Student: The target is a DUF1439 domain-containing protein from Burkholderiales.

Target sequence: MRMWLAMVALGLLLGCSPEYNWRQMDVAGGMVQALFPDRPDVVRRTLKFAGQDVDFTMTAATVNGAVFAVGYAKLPEALVRDKAGRVRMGQTVVASFYQNLGIDVPDQLPAFGRPFDITGRPDGKKTMRLRAVTWVLPHALVEGIVTARADEFPESQANEFLQGLKAGDQ

Starting nanobody, numbered sequentially along its chain: QVQLQESGGGLVEAGGSLRLSCLGSGLSFIFKTMGWFRQAPGKEREFVASIDLFRDRTNYADSVKGRFTISRDNAKNTVYLQMSSLKPEDTAVYYCAGINLLGALVWGQGTQVTVSS

Predicted starting complex, target first:
């Protein structure tokens, strides 16, 4: 009995290989501090919203089929001065998560600043799960997202990633 | 809502060149992979080329290797297909497609390419 328990315990230790290489990083030119589970890649582009050019940076890492991403939209001055416009932009972003997963947009959207989950079949075949949080700041819109197959969703790593996001002091 | 819009199709003589463009739009999701497919009359839609927008890795169908080049301009949110040494068998409707970070597959409406002999 003790040898069997020791072999099980040893097997658990050997099975704990570090697939996650957690790193604290400054992303989006230092505007966001994030704790990534591996070295991310960066894409920058200009998007249009309400006739305004919005500078957008997406920083993402993939680990074991799960994508961990931070999106940072630097707001143009017109939106910095327009709180209702910023809120509408944030609502559009949250609604797009539902649309991209093939789910009807709910009448009441999840609140900004709080994590929420969506499960859907974006291609009609694979069931995918998203955990996301969106912040609407005076000068920026920030999104944290984790996506994976629903049956392989990394619960604790997703929580650690999203809880570790810091967007300036806001 | 994310949308894809192709342009640059048309009529061209064999041996000629054409450049297709695909403009993507959307607020919160960047396409992870974008690419081109084509469908000739009476045939199934077939893969042409793809590009991974984070790692810049490209892939080509054997029938177009050395003749077609896929590229991107992230600032313009655009992917290009440069087609050279065109042959009559390249005649098809060319579709832009993208897979976003959530795994959703999005198609454009297609642009006709016709290569005359």
């Amino acid at each position: 009995m003790r040898m069997w328990l020791a072999m099980v315990a040893l097997g658990l230790l050997l099975g704990c290989s570090p697939e996650y290489n957690w790193r604290q990083m400054d992303v989006a030119g230092g505007m966001v501090q994030a704790l990534f589970p591996d070295r991310p890649d960066v894409v920058r582009r200009t998007l249009k919203f309400a006739g305004q050019d919005v500078d957008f940076t997406m920083t993402a890492a993939t680990v074991n089929g799960a994508v961990f991403a931070v999106g940072y939209a630097k707001l143009p001055e017109a939106l910095v001065r327009d709180k209702a416009g910023r809120v509408r932009m944030g609502q559009t972003v949250v609604a797009s998560f539902y649309q991209n997963l093939g789910i009807d947009v709910p009448d009441q959207l999840p609140a900004f600043g709080r994590p929420f989950d969506i499960t859907g079949r974006p291609d009609g075949k694979k069931t995918m799960r998203l955990r996301a949080v969106t912040w609407v700041l005076p000068h920026a819109l920030v999104e944290g997202i984790v996506t994976a197959r629903a049956d392989e969703f990394p619960e604790s790593q997703a929580n650690e990633f999203l809880q570790g996001l810091k967007a300036g002091d806001q | 809502q994310v949308q894809l819009q192709e342009s640059g199709g048309g009529l061209v003589e064999a041996g000629g060149s054409l450049r297709l463009s695909c403009l993507g739009s959307g607020l919160s999701f960047i396409f992870k992979t974008m690419g081109w497919f084509r469908q000739a009359p009476g045939k199934e839609r077939e893969f042409v080329a793809s590009i991974d927008l984070f790692r810049d890795r490209t892939n080509y169908a054997d029938s177009v290797k050395g003749r077609f080049t896929i590229s991107r301009d992230n600032a313009k949110n655009t992917v290009y297909l440069q087609m050279s040494s065109l042959k009559p068998e390249d005649t098809a409707v060319y579709y832009c497609a993208g897979i976003n970070l959530l795994g959703a597959l999005v198609w454009g409406q297609g642009t006709q390419v016709t290569v005359s002999s």

Tutor: Every structure and binding effect here is computed, not measured.

Student: The first step makes G26F and F31K in the binder's CDR1 and A104H in CDR3. What happens?

Tutor: G26 only grazes target L47, F31 grazes R45, and A104 lies near target N100 and P122. Predicted affinity decreases, so the start remains the running best. The variant has no reliable pose, leaving the cause unclear.

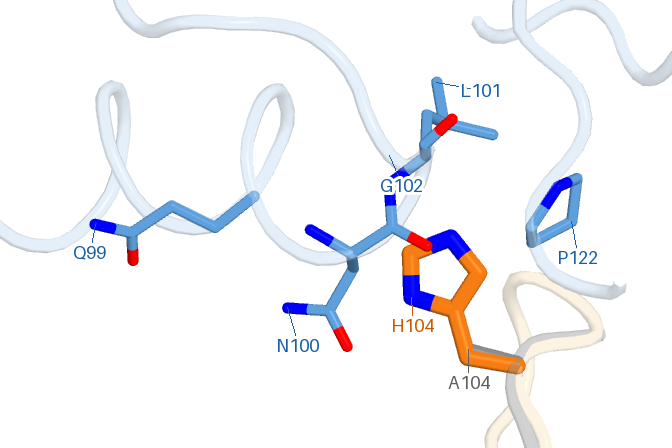
A104H near target N100 and P122, laid onto the earlier pose, with the old side chain gray, the new one orange and target residues blue. Only one of the repeated predictions is pictured each time, with dashes for its possible hydrogen bonds; a bond that most other predictions lack is treated as absent in the text.

Student: What about L27G in CDR1 with L53Q in CDR2?

Tutor: L27 rests against target F49 and M89, while L53 brushes V43. Computed binding goes down, and we keep the start. No dependable pose emerges, but glycine may cost both hydrophobic contact and loop rigidity.

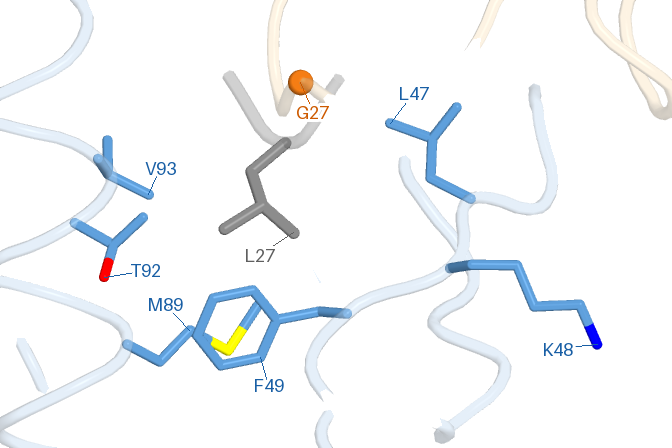
L27G with target L47, F49 and M89.

Student: And L27S with F29R?

Tutor: Besides L27's contacts with target F49 and M89, this involves F29, which lies against target S96, F97 and N100. The variant is expected to be a weaker binder and is dropped. Its placement is uncertain, though polar side chains plausibly suit these largely hydrophobic contacts poorly.

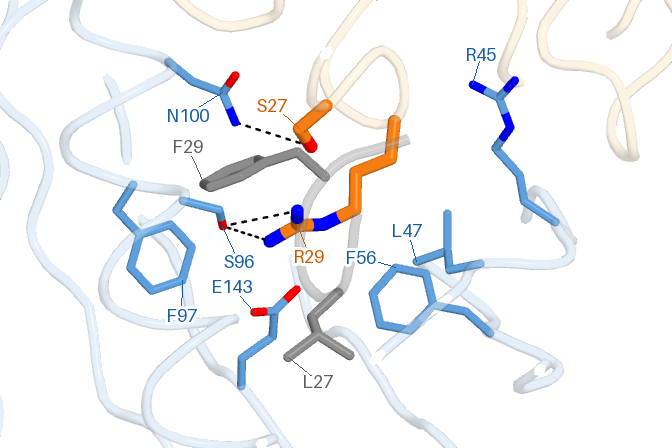
F29R and L27S with target S96, F97 and N100.

Student: Next come S28D, F31S and, in CDR2, R55F.

Tutor: S28 touches target V93 and hydrogen-bonds to S96, F31 skims R45, and R55 forms a salt bridge with D41. Predicted affinity decreases, again without a trustworthy pose, so the start stands. Phenylalanine cannot make that salt bridge, which may be part of the cost.

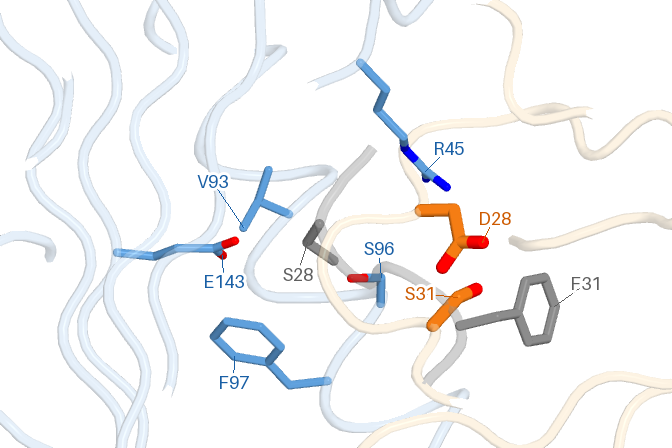
S28D and F31S laid onto the earlier pose, near target R45, V93 and S96.

Student: How do L101I and L102Y fare in CDR3?

Tutor: Binder L101 contacts target M58 and makes a backbone hydrogen bond to T147. L102 sits against target F97, N100, L130 and T147. Computed binding goes up, and this becomes the running best.

The pose shifts. I101 keeps the leucine's contacts and adds V67, Y102 trades T147 for target L101, and A104 settles on P122. In CDR1, L27 leaves F49, and F29 leaves S96 and F97. The branched side chain and broad ring may fit this hydrophobic surface better, but neither can be credited alone.

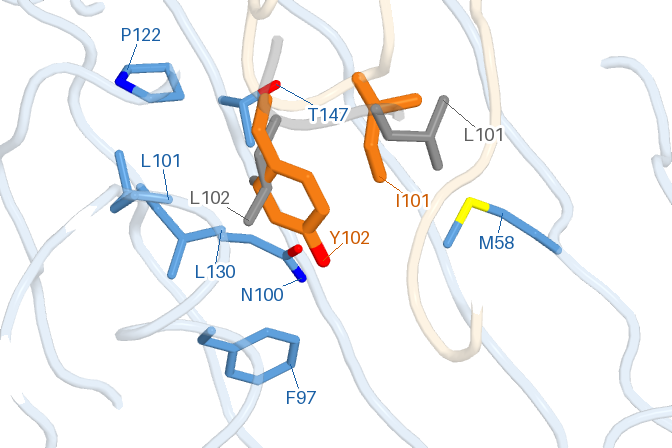
L101I and L102Y with target M58, F97, L101 and L130.

Student: On that design, what do I30F, A104R and L105R do?

Tutor: I30 in CDR1 contacts target V43 and M58, A104 rests on P122, and L105's backbone hydrogen-bonds to D123. Predicted affinity is essentially unchanged, so none is kept. F30 reaches R45, F56 and M58, but the arginines only skim the target, with no salt bridge to D123. Gains and losses may cancel.

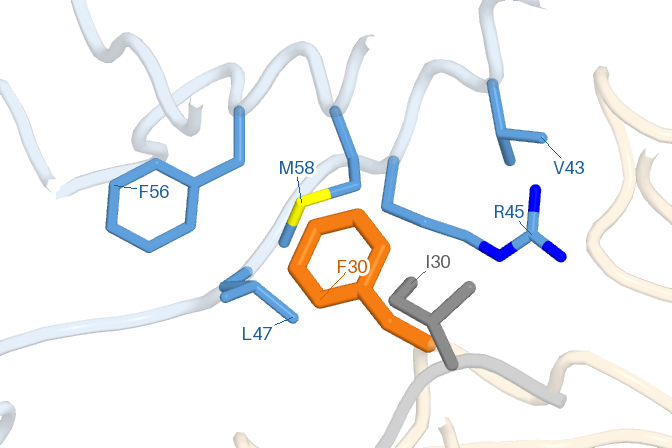
I30F with target V43, R45, F56 and M58.

Student: Suppose I30F comes with S28Y and F29V instead.

Tutor: In the running best, S28 hydrogen-bonds to target S96, F29 only brushes R45, and I30 contacts V43 and M58. This variant is expected to be a stronger binder, and all three mutations carry forward.

Y28 spreads across target F56, M58, V93, F97, E143 and I145, between the strands and a helix. V29's backbone hydrogen-bonds to R45, and F30 covers V43, R45 and M58. Filling that mostly hydrophobic pocket is a likely contributor, although the tyrosine is not tested alone.

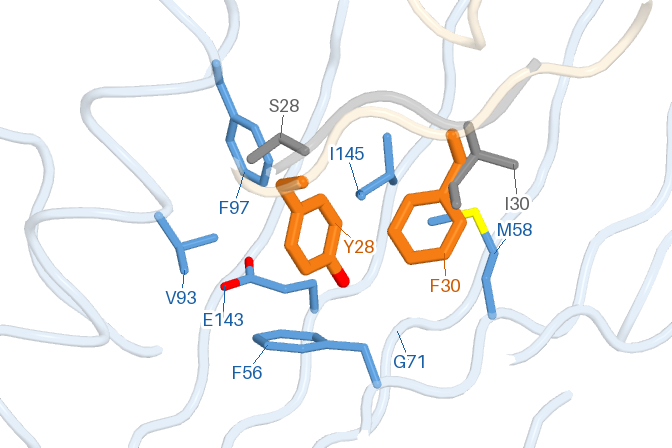
S28Y and I30F with target F56, M58, V93, F97 and I145.

Student: What if Y28S and Y102L restore two starting residues?

Tutor: Y28 occupies that pocket, and Y102 lies against target F97, N100, L101 and L130. Computed binding goes down sharply, so both tyrosines stay. In a shifted pose, S28 offers just a hydrogen bond to S96, and L102 retains only target N100 and L130. Losing packing in both loops probably explains the large drop.

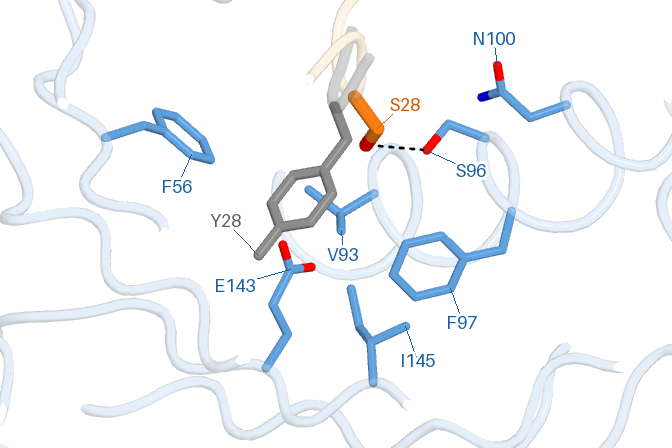
Y28S with target F56, V93, S96 and F97.

Student: Then R55K, with N100T in the binder's CDR3?

Tutor: R55 currently pairs with target D38, and binder N100 has no lasting contact. Predicted affinity increases, giving a new running best.

K55 forms a salt bridge with D41, while T100 also has no stable partner. Y28 gives up I145 but gains L47 and a hydrogen bond to E143, and framework A75 bonds backbone to backbone with target T46. Lysine may suit the spacing to D41, or threonine may help shape the loop.

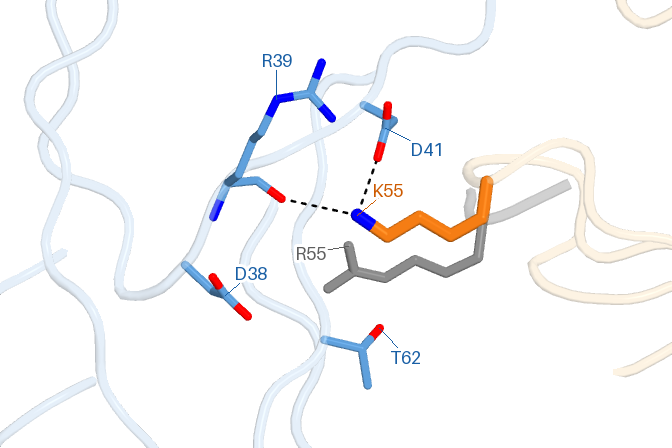
R55K with target D38, R39 and D41.

Student: How about Y28S paired with I101L?

Tutor: Y28 fills its pocket and hydrogen-bonds to target E143 and, through its backbone, N100. I101 touches M58 and has the backbone bond to T147. A weaker binder is expected, and the running best holds. Binder L101 preserves both contacts, whereas S28 only grazes its surroundings, so the vacated pocket is the likelier cause.

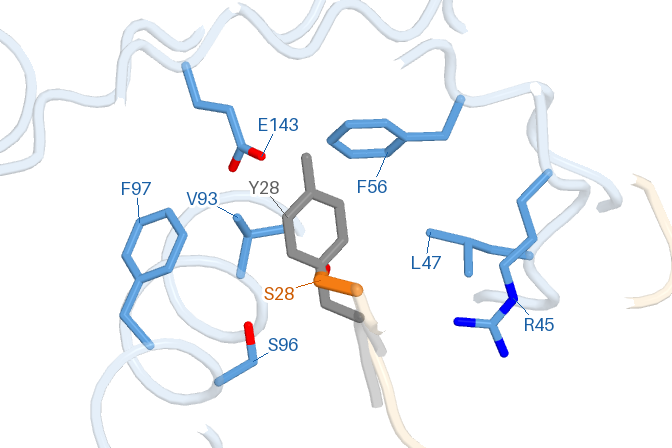
Y28S with target L47, F56, V93, F97 and E143.

Student: What follows from Y28R, F54S and G103R?

Tutor: Y28 is in the pocket, F54 in CDR2 covers target D41, V43, M58 and A60, and G103 in CDR3 sits loosely by P122, D123, K126 and M128. Predicted affinity decreases greatly, and the variant is discarded.

The pose moves. R28 makes a salt bridge with E143 but loses F56, M58 and F97. S54 keeps D41 and bonds to V42's backbone, R103 touches V67, and I101 loses its T147 bond. The new polar contacts apparently cannot replace the packing of two rings.

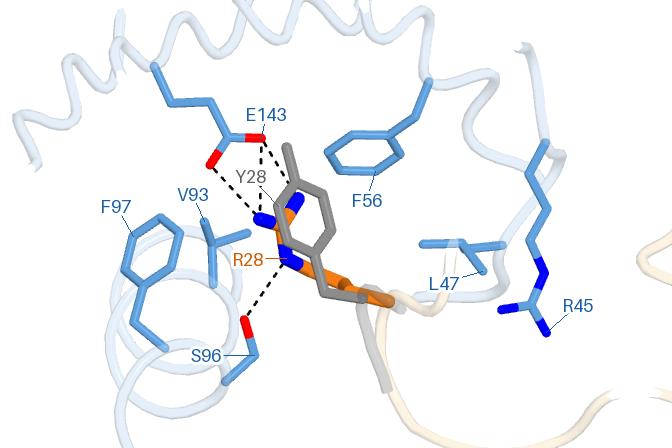
Y28R with target L47, V93, S96 and E143.

Student: And L27A with G103M?

Tutor: L27 now leans on target T92 and S96, with a backbone bond to target N100, while G103 has little contact. Computed binding goes down, so neither is adopted. A27 hardly reaches S96. M103 gains M128, but the backbone bonds from I101 to T147 and L105 to D123 disappear. Either the shorter residue 27 or a disturbed CDR3 could be responsible.

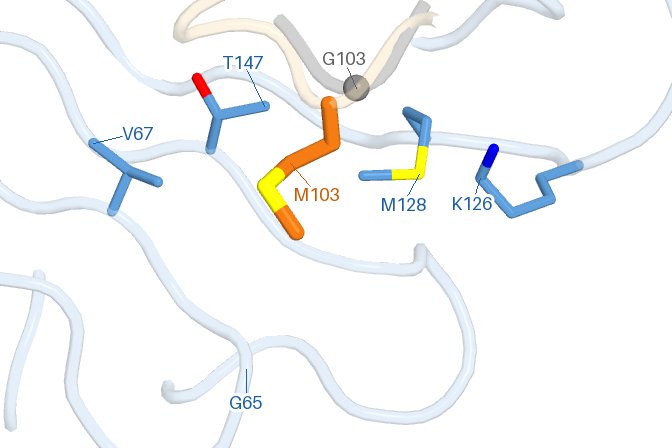
G103M with target V67, M128 and T147.

Student: What do G26W and I101K give?

Tutor: G26 brushes target R45, and I101 has its M58 contact and T147 bond. The variant is expected to be a much weaker binder and is set aside. There is no credible pose to inspect. Charge beside hydrophobic M58 could be costly, as could tryptophan's bulk in place of glycine.

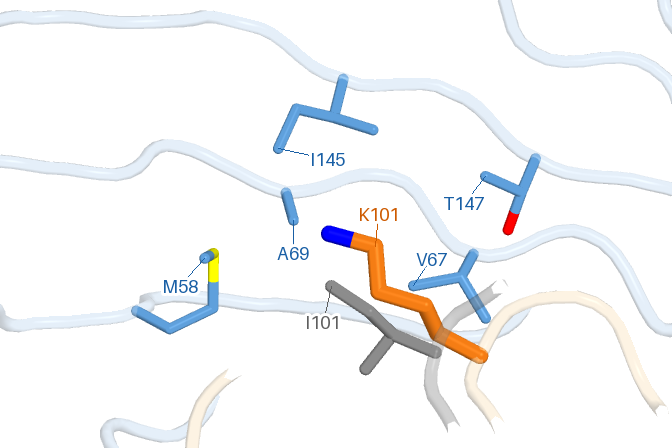
I101K laid onto the earlier pose, near target M58, V67 and T147.

Student: Now L27K, Y102T and G103W?

Tutor: L27 lies on target T92 and S96, Y102 on target F97, N100, L101 and L130, and G103 is scarcely engaged. Predicted affinity decreases, leaving the running best in place.

W103 contacts T62, G65, V67, M128 and T147, and hydrogen-bonds to T147. However, K27 keeps only T92, T102 keeps only target N100, and L105 loses its D123 bond. The tryptophan's contacts seem insufficient to repay those losses.

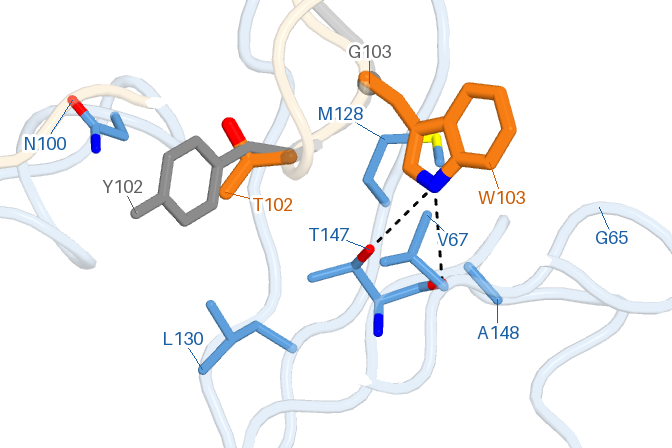
G103W and Y102T with target V67, N100, M128 and T147.

Student: What about V29L with L53P?

Tutor: V29's backbone bonds to target R45, and L53 is at the fringe of V43. Computed binding goes down, and both are rejected. The new residues keep those contacts, and the only loss is Y28's touch on L47. The contacts explain little here; proline might strain CDR2.

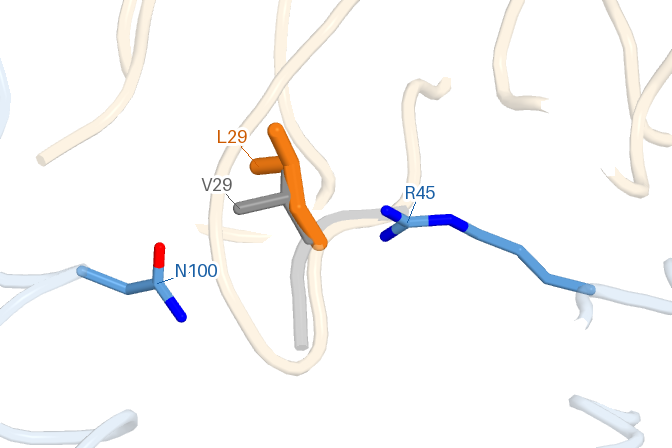
V29L with target R45 and N100.

Student: How does the combination G26D, K32T and Y102M do?

Tutor: G26 is near target R45, K32 in CDR1 rests on V67, and Y102 has its usual patch around F97 and L130. Predicted affinity decreases by a large margin, so nothing carries forward.

D26 gains a backbone bond to R45, but T32 loses steady contact and M102 lets go of target L101. Y28 also slips off M58 and F97, which suggests the damage spreads to the pocket.

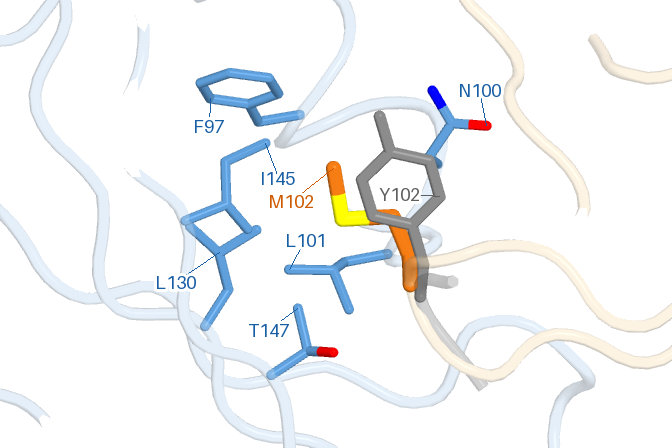
Y102M with target F97, N100, L101 and L130.

Student: And Y28N with L105D?

Tutor: Y28 supplies pocket packing and bonds to target E143 and N100, while L105's backbone bonds to D123. Computed binding stays about level, and the running best is retained.

N28 loses the packing but keeps both bonds and adds one to S96. D105 keeps its backbone bond and forms a salt bridge with K126, though it lies near the like-charged D123. These polar gains may offset the missing ring, so tyrosine is not the only workable residue at 28.

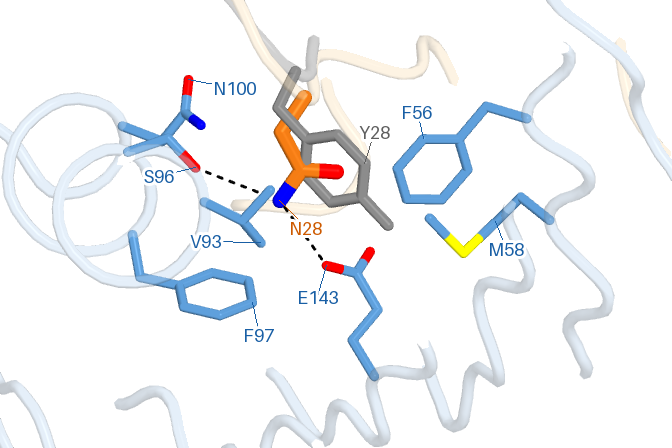
Y28N with target S96, F97, N100 and E143.

Student: What happens with F54Y and Y102I?

Tutor: F54 covers target D41, V43, M58 and A60, and Y102 meets target F97, N100, L101 and L130. This is expected to be a weaker binder and is not kept. Both replacements preserve those contacts, Y54 adding V42 and I102 adding T147. Yet hydrogen bonds vanish from L27 to target N100, Y28 to E143 and L105 to D123, hinting at a poorer overall fit.

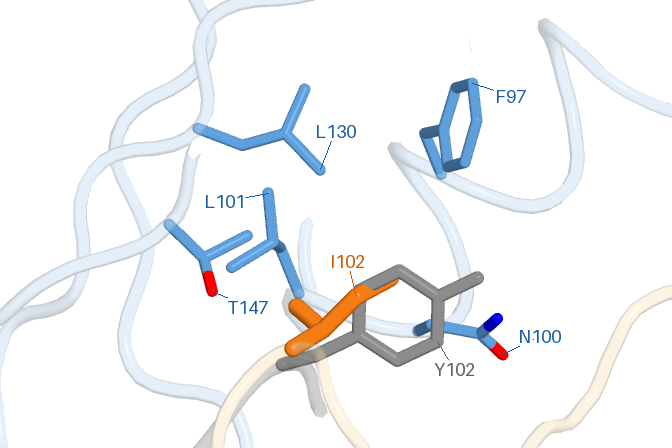
Y102I with target F97, L101, L130 and T147.

Student: Which design is best overall?

Tutor: The one carrying S28Y, F29V, I30F, R55K, N100T, L101I and L102Y. It has a confidently modelled interface and is expected to be a far stronger binder than the start.

Its sequence is: QVQLQESGGGLVEAGGSLRLSCLGSGLYVFFKTMGWFRQAPGKEREFVASIDLFKDRTNYADSVKGRFTISRDNAKNTVYLQMSSLKPEDTAVYYCAGITIYGALVWGQGTQVTVSS

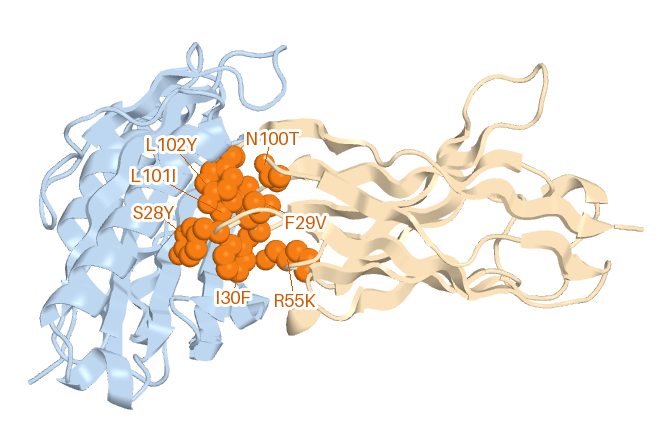
The final complex, with the target pale blue, the binder pale orange and side chains that differ from the start as orange spheres.

Student: So what does this target want from a binder?

Tutor: The predictions favor hydrophobic packing across its strands and neighboring helix, edged by polar contacts. Binder Y28 fills the pocket around target F56, V93 and F97 and bonds to E143, though asparagine holds level when paired with D105. Y102 suits target F97, L101 and L130. Hydrophobic F30, F54 and I101 gather around target M58, L27 leans on the helix, and K55 supplies a positive charge for D41. Backbone bonds from V29, A75, I101 and L105 appear worth preserving.

The predictions disfavor variants with serine or arginine at 28, a smaller or polar residue at 27, charge at 101, or a nonaromatic residue at 102, as well as those replacing G26 or G103. Each of these came with other mutations, so the individual lessons are inferences. Extra contacts in one place often fail to raise predicted affinity when packing or hydrogen bonds are lost elsewhere.